Scientist: The target is an ArsR family transcriptional regulator from bacteria: MAKTKPQREPNRMQAQAAARARRLRGALLSLLAEESPQRLNADVLLGVLERLHYDVTSRELAAALAYLQSGGYVEYEELRSRELPGLPRLVRVGITAAGADLVDGTSDDPGIDIP

The starting nanobody, numbered sequentially along its chain, is: QVQLVESGGGLVRTGGSLRLSCAASGSIFSMNRWKWYRQAPGLQREWIATIRGSGRVRYASSVEGRFTGSRENEETVYLYLNNLEPEDTAVYYCEVSFVFPPDRYWGQGTQVTVSS

A model of the two together, with the target as the first chain:
């Protein structure tokens, strides 16, 4: 009797985390679109999100920015200290034309929930 | 709760101009974004312009150079339509979106008809 691995369906906690990630990505794009063509460092973005009551960690913010960069929606630089090994700083975060298209509603991405 | 009312549409000749207005009533939050759309009969709704809180405006290529969006104040935006062509005939809608709380509102539209 051959058995196949059951495919696990997302539980409620995983679905909530995915929805939270989509909303964070959309909020970030909206904020960056507002500041365009000016670019912002990630620590500034984190502060703005906190004032808007988005309870977001630096790790979550970095993951959201990596997602958006891989999609071509944002650009930024990573800076690493040679004297202080640790996590890179994300600086000069800016929205691209493709990111602006998402915000304007002329394109969509199922992984991003524009507010 | 927010209500939006578009106005300023009408019948104009090719080459004419109109000013559309979108006025909001209700709770307007400072992190907001305004959009203009249009929809002609039998066609999909088309994005026209996005007006940011900063006043910066982004346009669809089909109207850039002819249409100008502007922000009058926290509750009202305009769309100036210049050098109108028959293909600009449509119902024009505005939308306001907020980042926090995340929400969006739109009006019932105003008709623009351009005759040859």
């Amino acid at each position: 009797m051959a058995k196949t691995k059951p495919q696990r369906e997302p539980n409620r906690m995983q679905a909530q985390a995915a929805a939270r990630a989509r909303r964070l990505r959309g909020a970030l794009l909206s904020l960056l679109a507002e500041e365009s063509p000016q670019r912002l460092n990630a620590d500034v973005l984190l502060g703005v999100l906190e004032r808007l009551h988005y309870d977001v960690t630096s790790r979550e913010l970095a993951a959201a920015l990596a997602y958006l960069q891989s999609g071509g929606y944002v650009e930024y630089e990573e800076l690493r200290s040679r004297e202080l090994p640790g996590l890179p700083r994300l600086v000069r975060v800016g929205i691209t034309a493709a990111g602006a298209d998402l915000v304007d509603g002329t394109s969509d991405d199922p992984g991003i929930d524009i507010p | 709760q927010v209500q939006l009312v578009e106005s300023g549409g009408g019948l104009v000749r090719t080459g004419g101009s109109l000013r559309l207005s979108c006025a909001a009533s209700g709770s307007i939050f400072s992190m907001n974004r305004w959009k203009w759309y249009r929809q002609a009969p039998g066609l999909q709704r088309e994005w026209i312009a996005t007006i940011r809180g900063s006043g910066r405006v982004r346009y669809a290529s089909s109207v850039e150079g002819r249409f100008t969006g502007s922000r009058e104040n926290e509750e009202t935006v305009y769309l100036y339509l210049n050098n109108l062509e028959p293909e600009d005939t449509a119902v024009y809608y505005c939308e306001v979106s907020f980042v926090f709380p995340p929400d969006r509102y739109w009006g019932q539209g105003t008709q623009v008809t351009v005759s040859s």

Colleague: Every structure and binding effect here is predicted by computation, not measured.

Scientist: The first mutant combines T50K and R52V in the binder's CDR2. T50 hydrogen-bonds to target D104, while R52 forms a salt bridge with that aspartate and touches target A33 and E34. How does it fare?

Colleague: It ranks far worse than its parent, the starting design, and has no reliable bound model. Both changes replace partners of target D104, so either could be responsible.

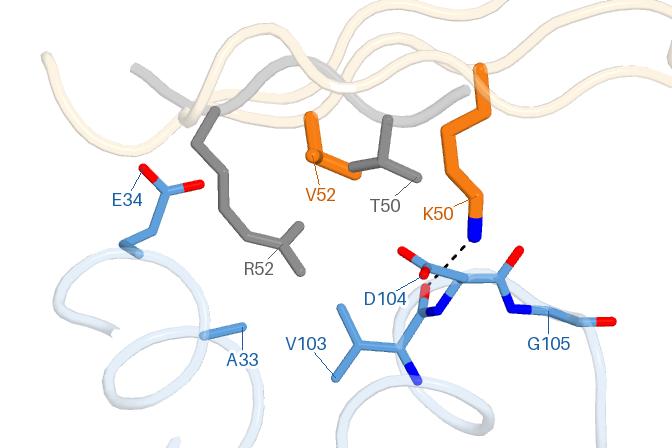
R52V and T50K near target A33, E34 and D104, with old side chains gray, new ones orange and target residues blue. These views use one predicted model apiece and draw its polar contacts as dashes; some don't hold up in repeat predictions, and the text doesn't count them.

Scientist: What about S54N with F100D? The S54 backbone hydrogen-bonds to target E34, and F100 in CDR3 rests against target L52 and H53.

Colleague: The pair is predicted to be deleterious. N54 adds contacts with target E34, and D100 hydrogen-bonds to target H53. Placing a charge against the target's leucine may outweigh those gains, though neither change is isolated.

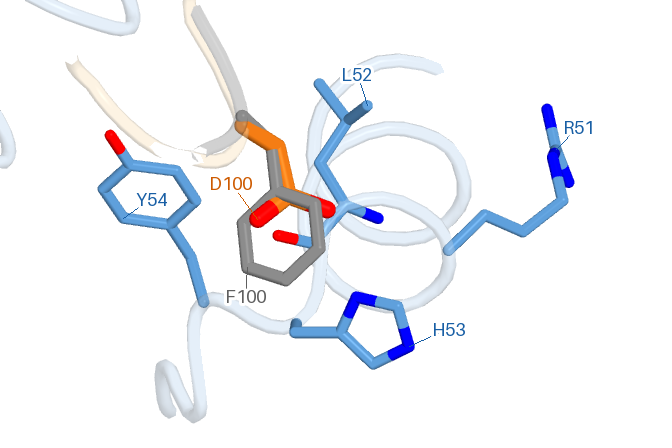
F100D beside target L52, H53 and Y54.

Scientist: And R33K with R58T? R33 in CDR1 touches target S30, V103 and P115. R58 in CDR2 forms salt bridges with target D101 and D104.

Colleague: This ranks far worse, with no convincing placement on the target. Lysine offers fewer hydrogen bonds than arginine, and threonine cannot form salt bridges, so both may contribute.

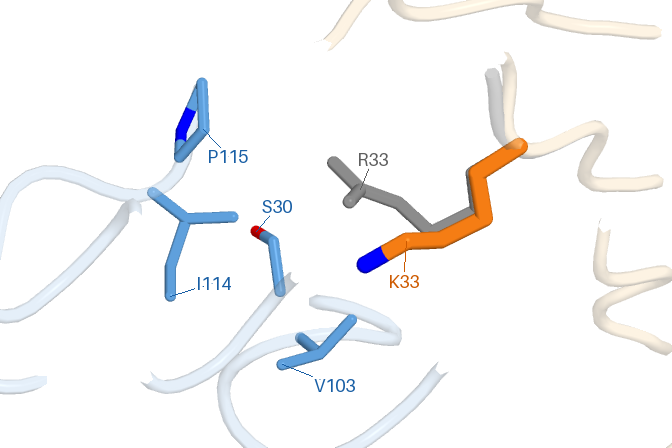
R33K laid onto the parent's pose, near target S30, V103 and P115.

Scientist: P102 in CDR3 touches only target P115. What does P102F do?

Colleague: It is predicted to be beneficial, and this mutant becomes the parent. The ring lies against target R23, D113, I114 and P115, probably covering surface that proline cannot reach.

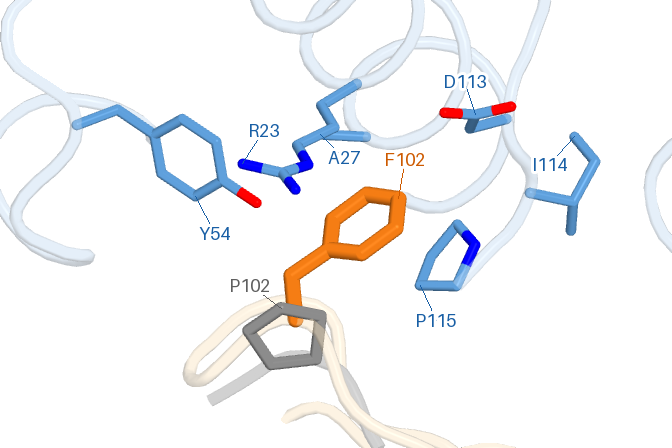
P102F among target R23, D113, I114 and P115.

Scientist: G53 in CDR2 hydrogen-bonds to target E34 through its backbone. How does G53S compare?

Colleague: It is predicted to be neutral, so the parent stays. Serine keeps that bond, which needs no particular side chain.

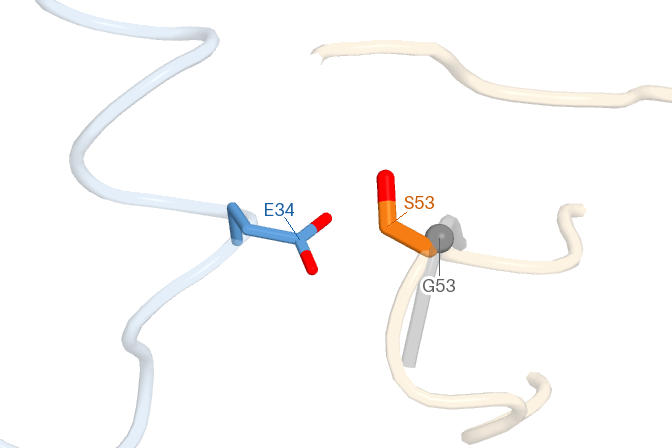
G53S beside target E34.

Scientist: Suppose S54K, at the other backbone bond to target E34, comes with R58K, at the bridges to target D101 and D104?

Colleague: That ranks far worse. K54 trades its bond for a salt bridge with target E35. K58 keeps both bridges but loses target A100, and the binder's hydrogen bonds around target D104 shift. Geometry may matter as well as charge, but the changes cannot be separated.

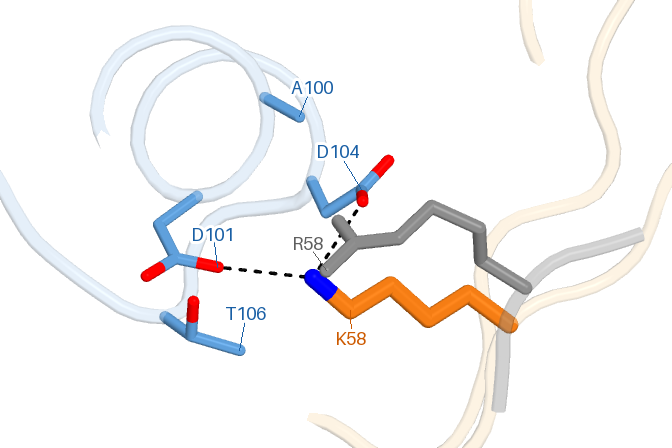
R58K near target A100, D101 and D104.

Scientist: What of G53L with F98E? G53 has its backbone bond to target E34, while F98 in CDR3 only grazes target P115.

Colleague: The mutant ranks worse. Both contacts persist, although binder M31 loses its contact with target L52. The changed residues' own contacts don't explain the drop.

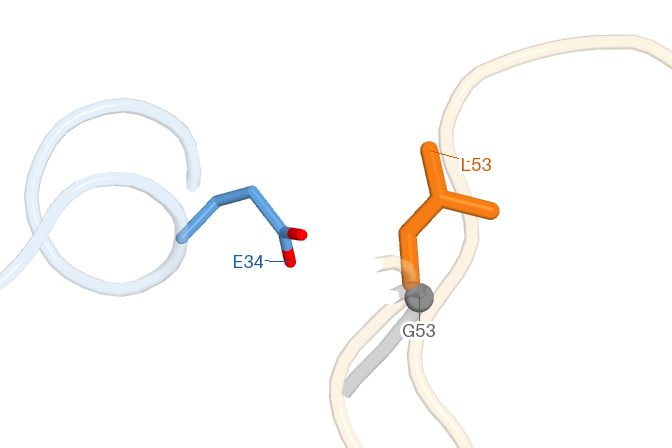
G53L beside target E34.

Scientist: R56 in CDR2 hydrogen-bonds to the backbone of target S36. Does R56K matter?

Colleague: It ranks about the same and isn't kept. Lysine merely brushes target S36 and P37, suggesting that the bond contributes little here.

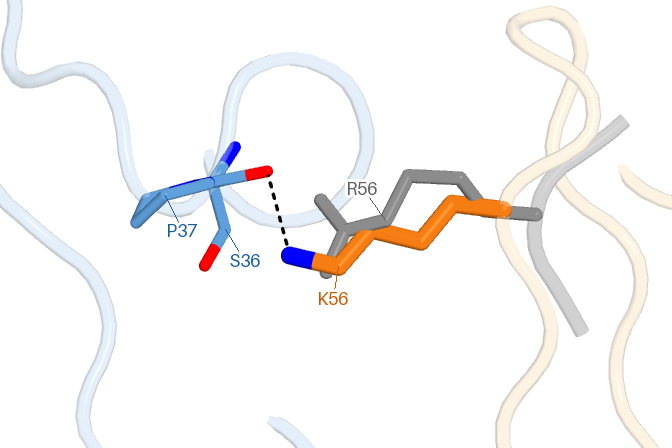
R56K near target S36 and P37.

Scientist: V99 in CDR3 sits against target A27 and Y54, with a backbone bond to the latter. What happens with V99F?

Colleague: The change is predicted to be deleterious. The bond survives, but the ring lies against target S30, E34 and P115 instead, and binder F100 loses target Y54. The ring may be too bulky for valine's niche.

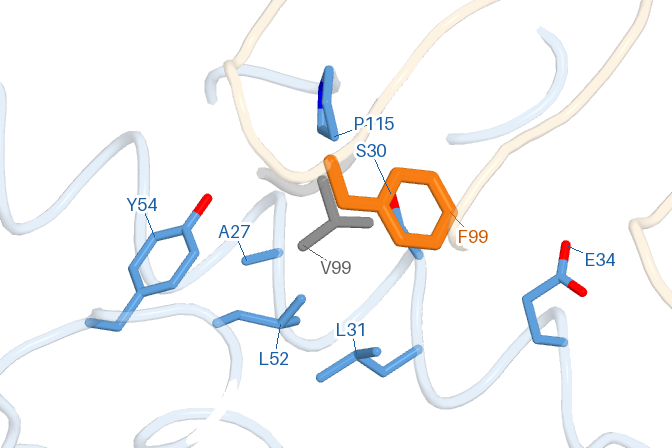
V99F among target A27, S30, E34, Y54 and P115.

Scientist: Take T50R with F102M. T50 bonds to target D104, and F102 covers target R23 and D113 through P115.

Colleague: It ranks far worse, and no dependable complex emerges. Arginine may crowd threonine's space, or methionine may replace the ring poorly.

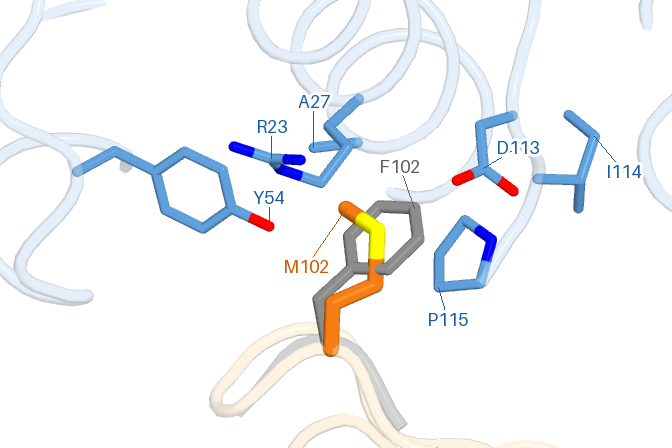
F102M near target R23, D113, I114 and P115.

Scientist: How about F98N alone, where the old ring only skims target P115?

Colleague: It is predicted to be strongly deleterious. Asparagine skims the same residue, but binder M31 loses target L52 and binder F100 loses target Y54. Since the F98E mutant also loses that M31 contact, F98 plausibly supports the binder's loops.

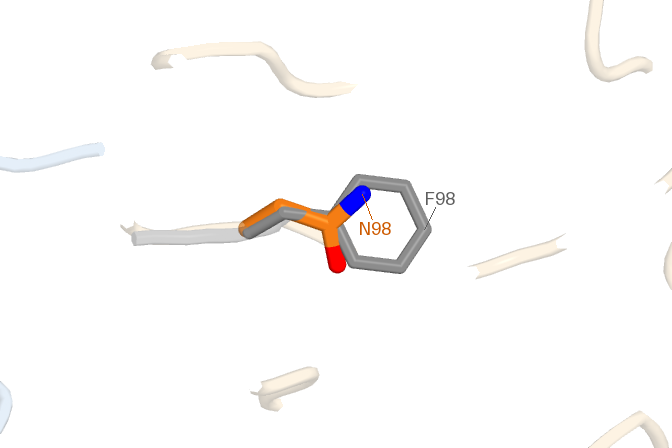
F98N, with no target residue close enough to be drawn.

Scientist: And T50D alone, at the hydrogen bond to target D104?

Colleague: This ranks far worse, without a trustworthy bound structure. Aspartate probably repels the target's aspartate. Mutants carrying lysine or arginine here also fare badly, consistent with a need for something small and uncharged.

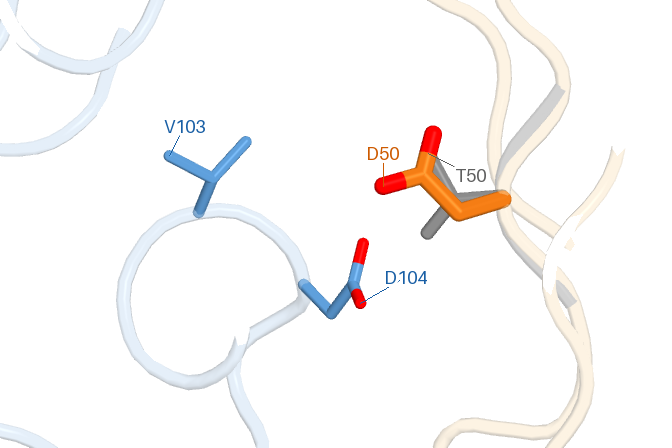
T50D laid onto the parent's pose, beside target V103 and D104.

Scientist: What do F100V and F102G do together? F100 lies on target L52, H53 and Y54, and F102 on target R23 and D113 through P115.

Colleague: They rank worse. V100 loses target H53, and G102 hardly reaches the target. Reduced packing at one or both sites is the likely cause.

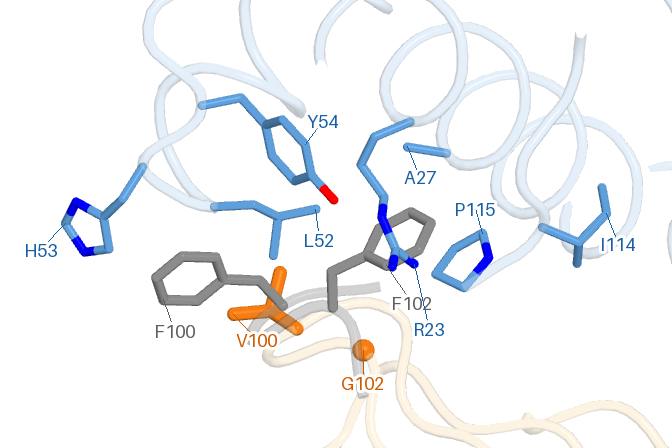
F102G and F100V near target R23, L52, H53, Y54 and P115.

Scientist: Consider R52Y with F102L. In this parent, R52 bonds to the backbones of target A33 and S36 and touches target E34. F102 covers the patch around target I114.

Colleague: The combination is predicted to be deleterious. Y52 rests on target A33 and E34 and bonds to target D104. L102 gains target Y54 but loses target D113 and I114, which may be the cost, though either change could contribute.

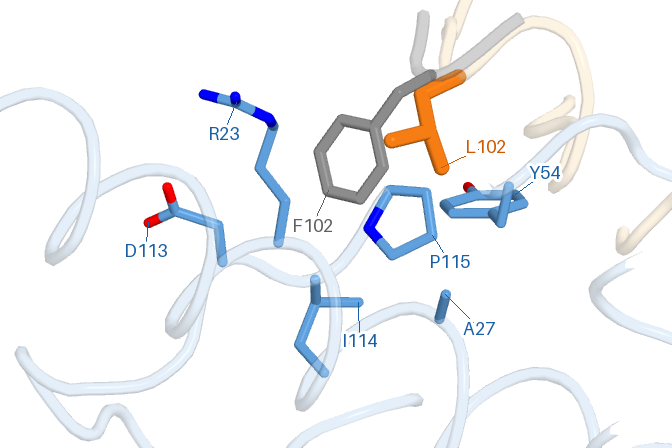
F102L among target R23, Y54, D113, I114 and P115.

Scientist: Starting from those same contacts, what about R52W with F102P?

Colleague: The prediction is neutral, and the parent stays. W52 lies against target A33, E34 and V103, while P102 touches only target P115, and hydrogen bonds to target S30 and E34 disappear. Because proline undoes an earlier gain, tryptophan may be compensating.

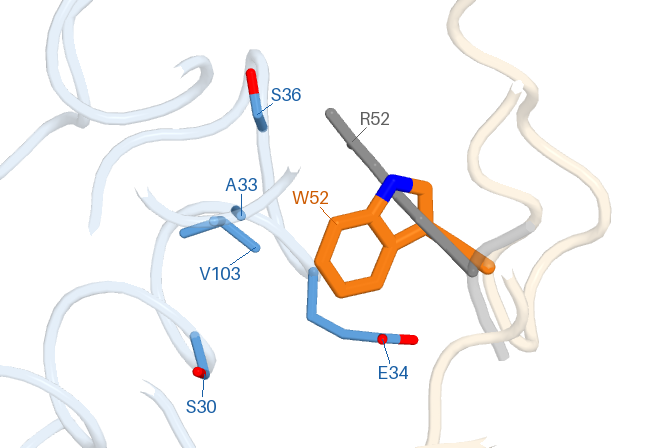
R52W near target A33, E34 and V103.

Scientist: And R58L with R104Y? R58 bridges target D101 and D104, while binder R104 in CDR3 scarcely meets target I114.

Colleague: That ranks far worse. L58 only brushes target D104, and Y104 makes no consistent contact. The lost salt bridges are the likelier explanation.

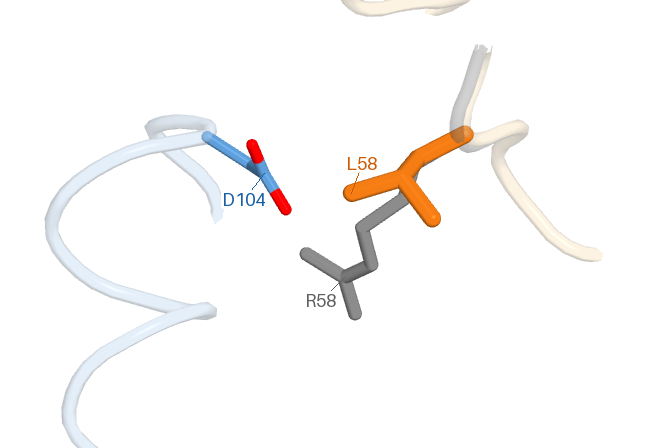
R58L beside target D104, with the old binder laid onto the new pose.

Scientist: What about R52F with V99L? R52 contacts target A33, E34 and S36, and V99 contacts target A27 and Y54.

Colleague: The pair is predicted to be strongly beneficial, giving a new parent. F52 rests on target A33 and E34, while binder R56 picks up the backbone bond to A33. L99 keeps target A27 and the bond to target Y54, and reaches target L31 and L52. Better hydrophobic fit probably helps, but neither change earns the credit alone.

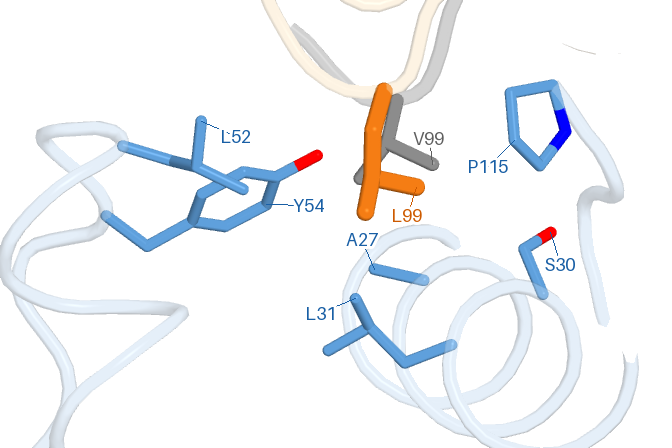
V99L among target A27, L31, L52 and Y54.

Scientist: How does R58V with R104V compare? R58 still bridges target D101 and D104, and binder R104 grazes target I114 and P115.

Colleague: It ranks far worse and cannot be placed reliably. Valine cannot pair with the aspartates, a plausible cause, although every mutant replacing R58 carries a second change.

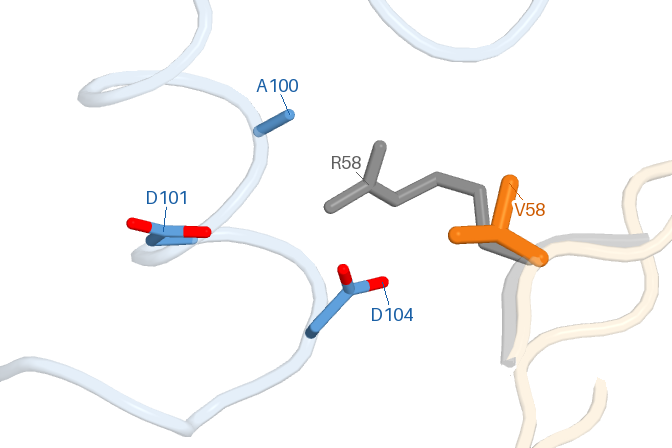
R58V laid onto the parent's pose, near target A100, D101 and D104.

Scientist: And R56Y with F102R? R56 bonds to the backbones of target A33 and S36, and F102 still covers target R23 and D113 through P115.

Colleague: This mutant ranks worse. Y56 loses both bonds, while R102 gains a salt bridge with target D113 but loses target I114. The new charge pair apparently doesn't offset the losses.

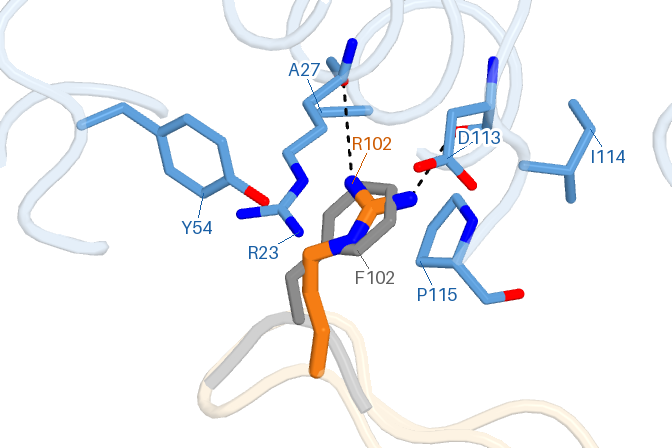
F102R near target R23, D113, I114 and P115.

Scientist: Which design ranks best overall?

Colleague: The one carrying R52F, V99L and P102F, which ranks far better than the start and has a confidently predicted interface: QVQLVESGGGLVRTGGSLRLSCAASGSIFSMNRWKWYRQAPGLQREWIATIFGSGRVRYASSVEGRFTGSRENEETVYLYLNNLEPEDTAVYYCEVSFLFPFDRYWGQGTQVTVSS

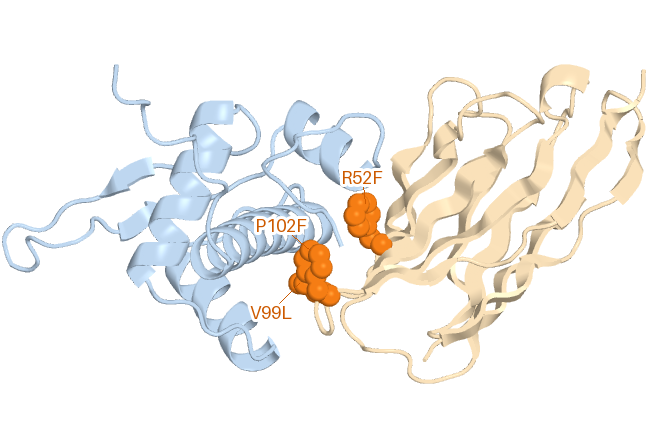
The final complex, with the target pale blue, the binder pale orange and side chains that differ from the start as orange spheres.

Scientist: So what does this target want from a binder?

Colleague: The predictions favor keeping the network around target D101, V103 and D104, supplied by binder R33, K35, W47, a small, uncharged T50 and an arginine at 58. Binder positions 53 and 54 hold target E34 through their backbones.

They also favor well-fitted hydrophobic side chains: phenylalanine at 52 against target A33 and E34, leucine at 99 against target A27, L31 and L52, phenylalanine at 100 over target L52 through Y54, and another at 102 over target R23 and D113 through P115.

They disfavor a charge at binder position 50, phenylalanine at 99 and polar replacements for F98, even though it hardly meets the target. Paired changes also argue, less directly, against replacing R58 or trading the CDR3 rings for small or charged residues.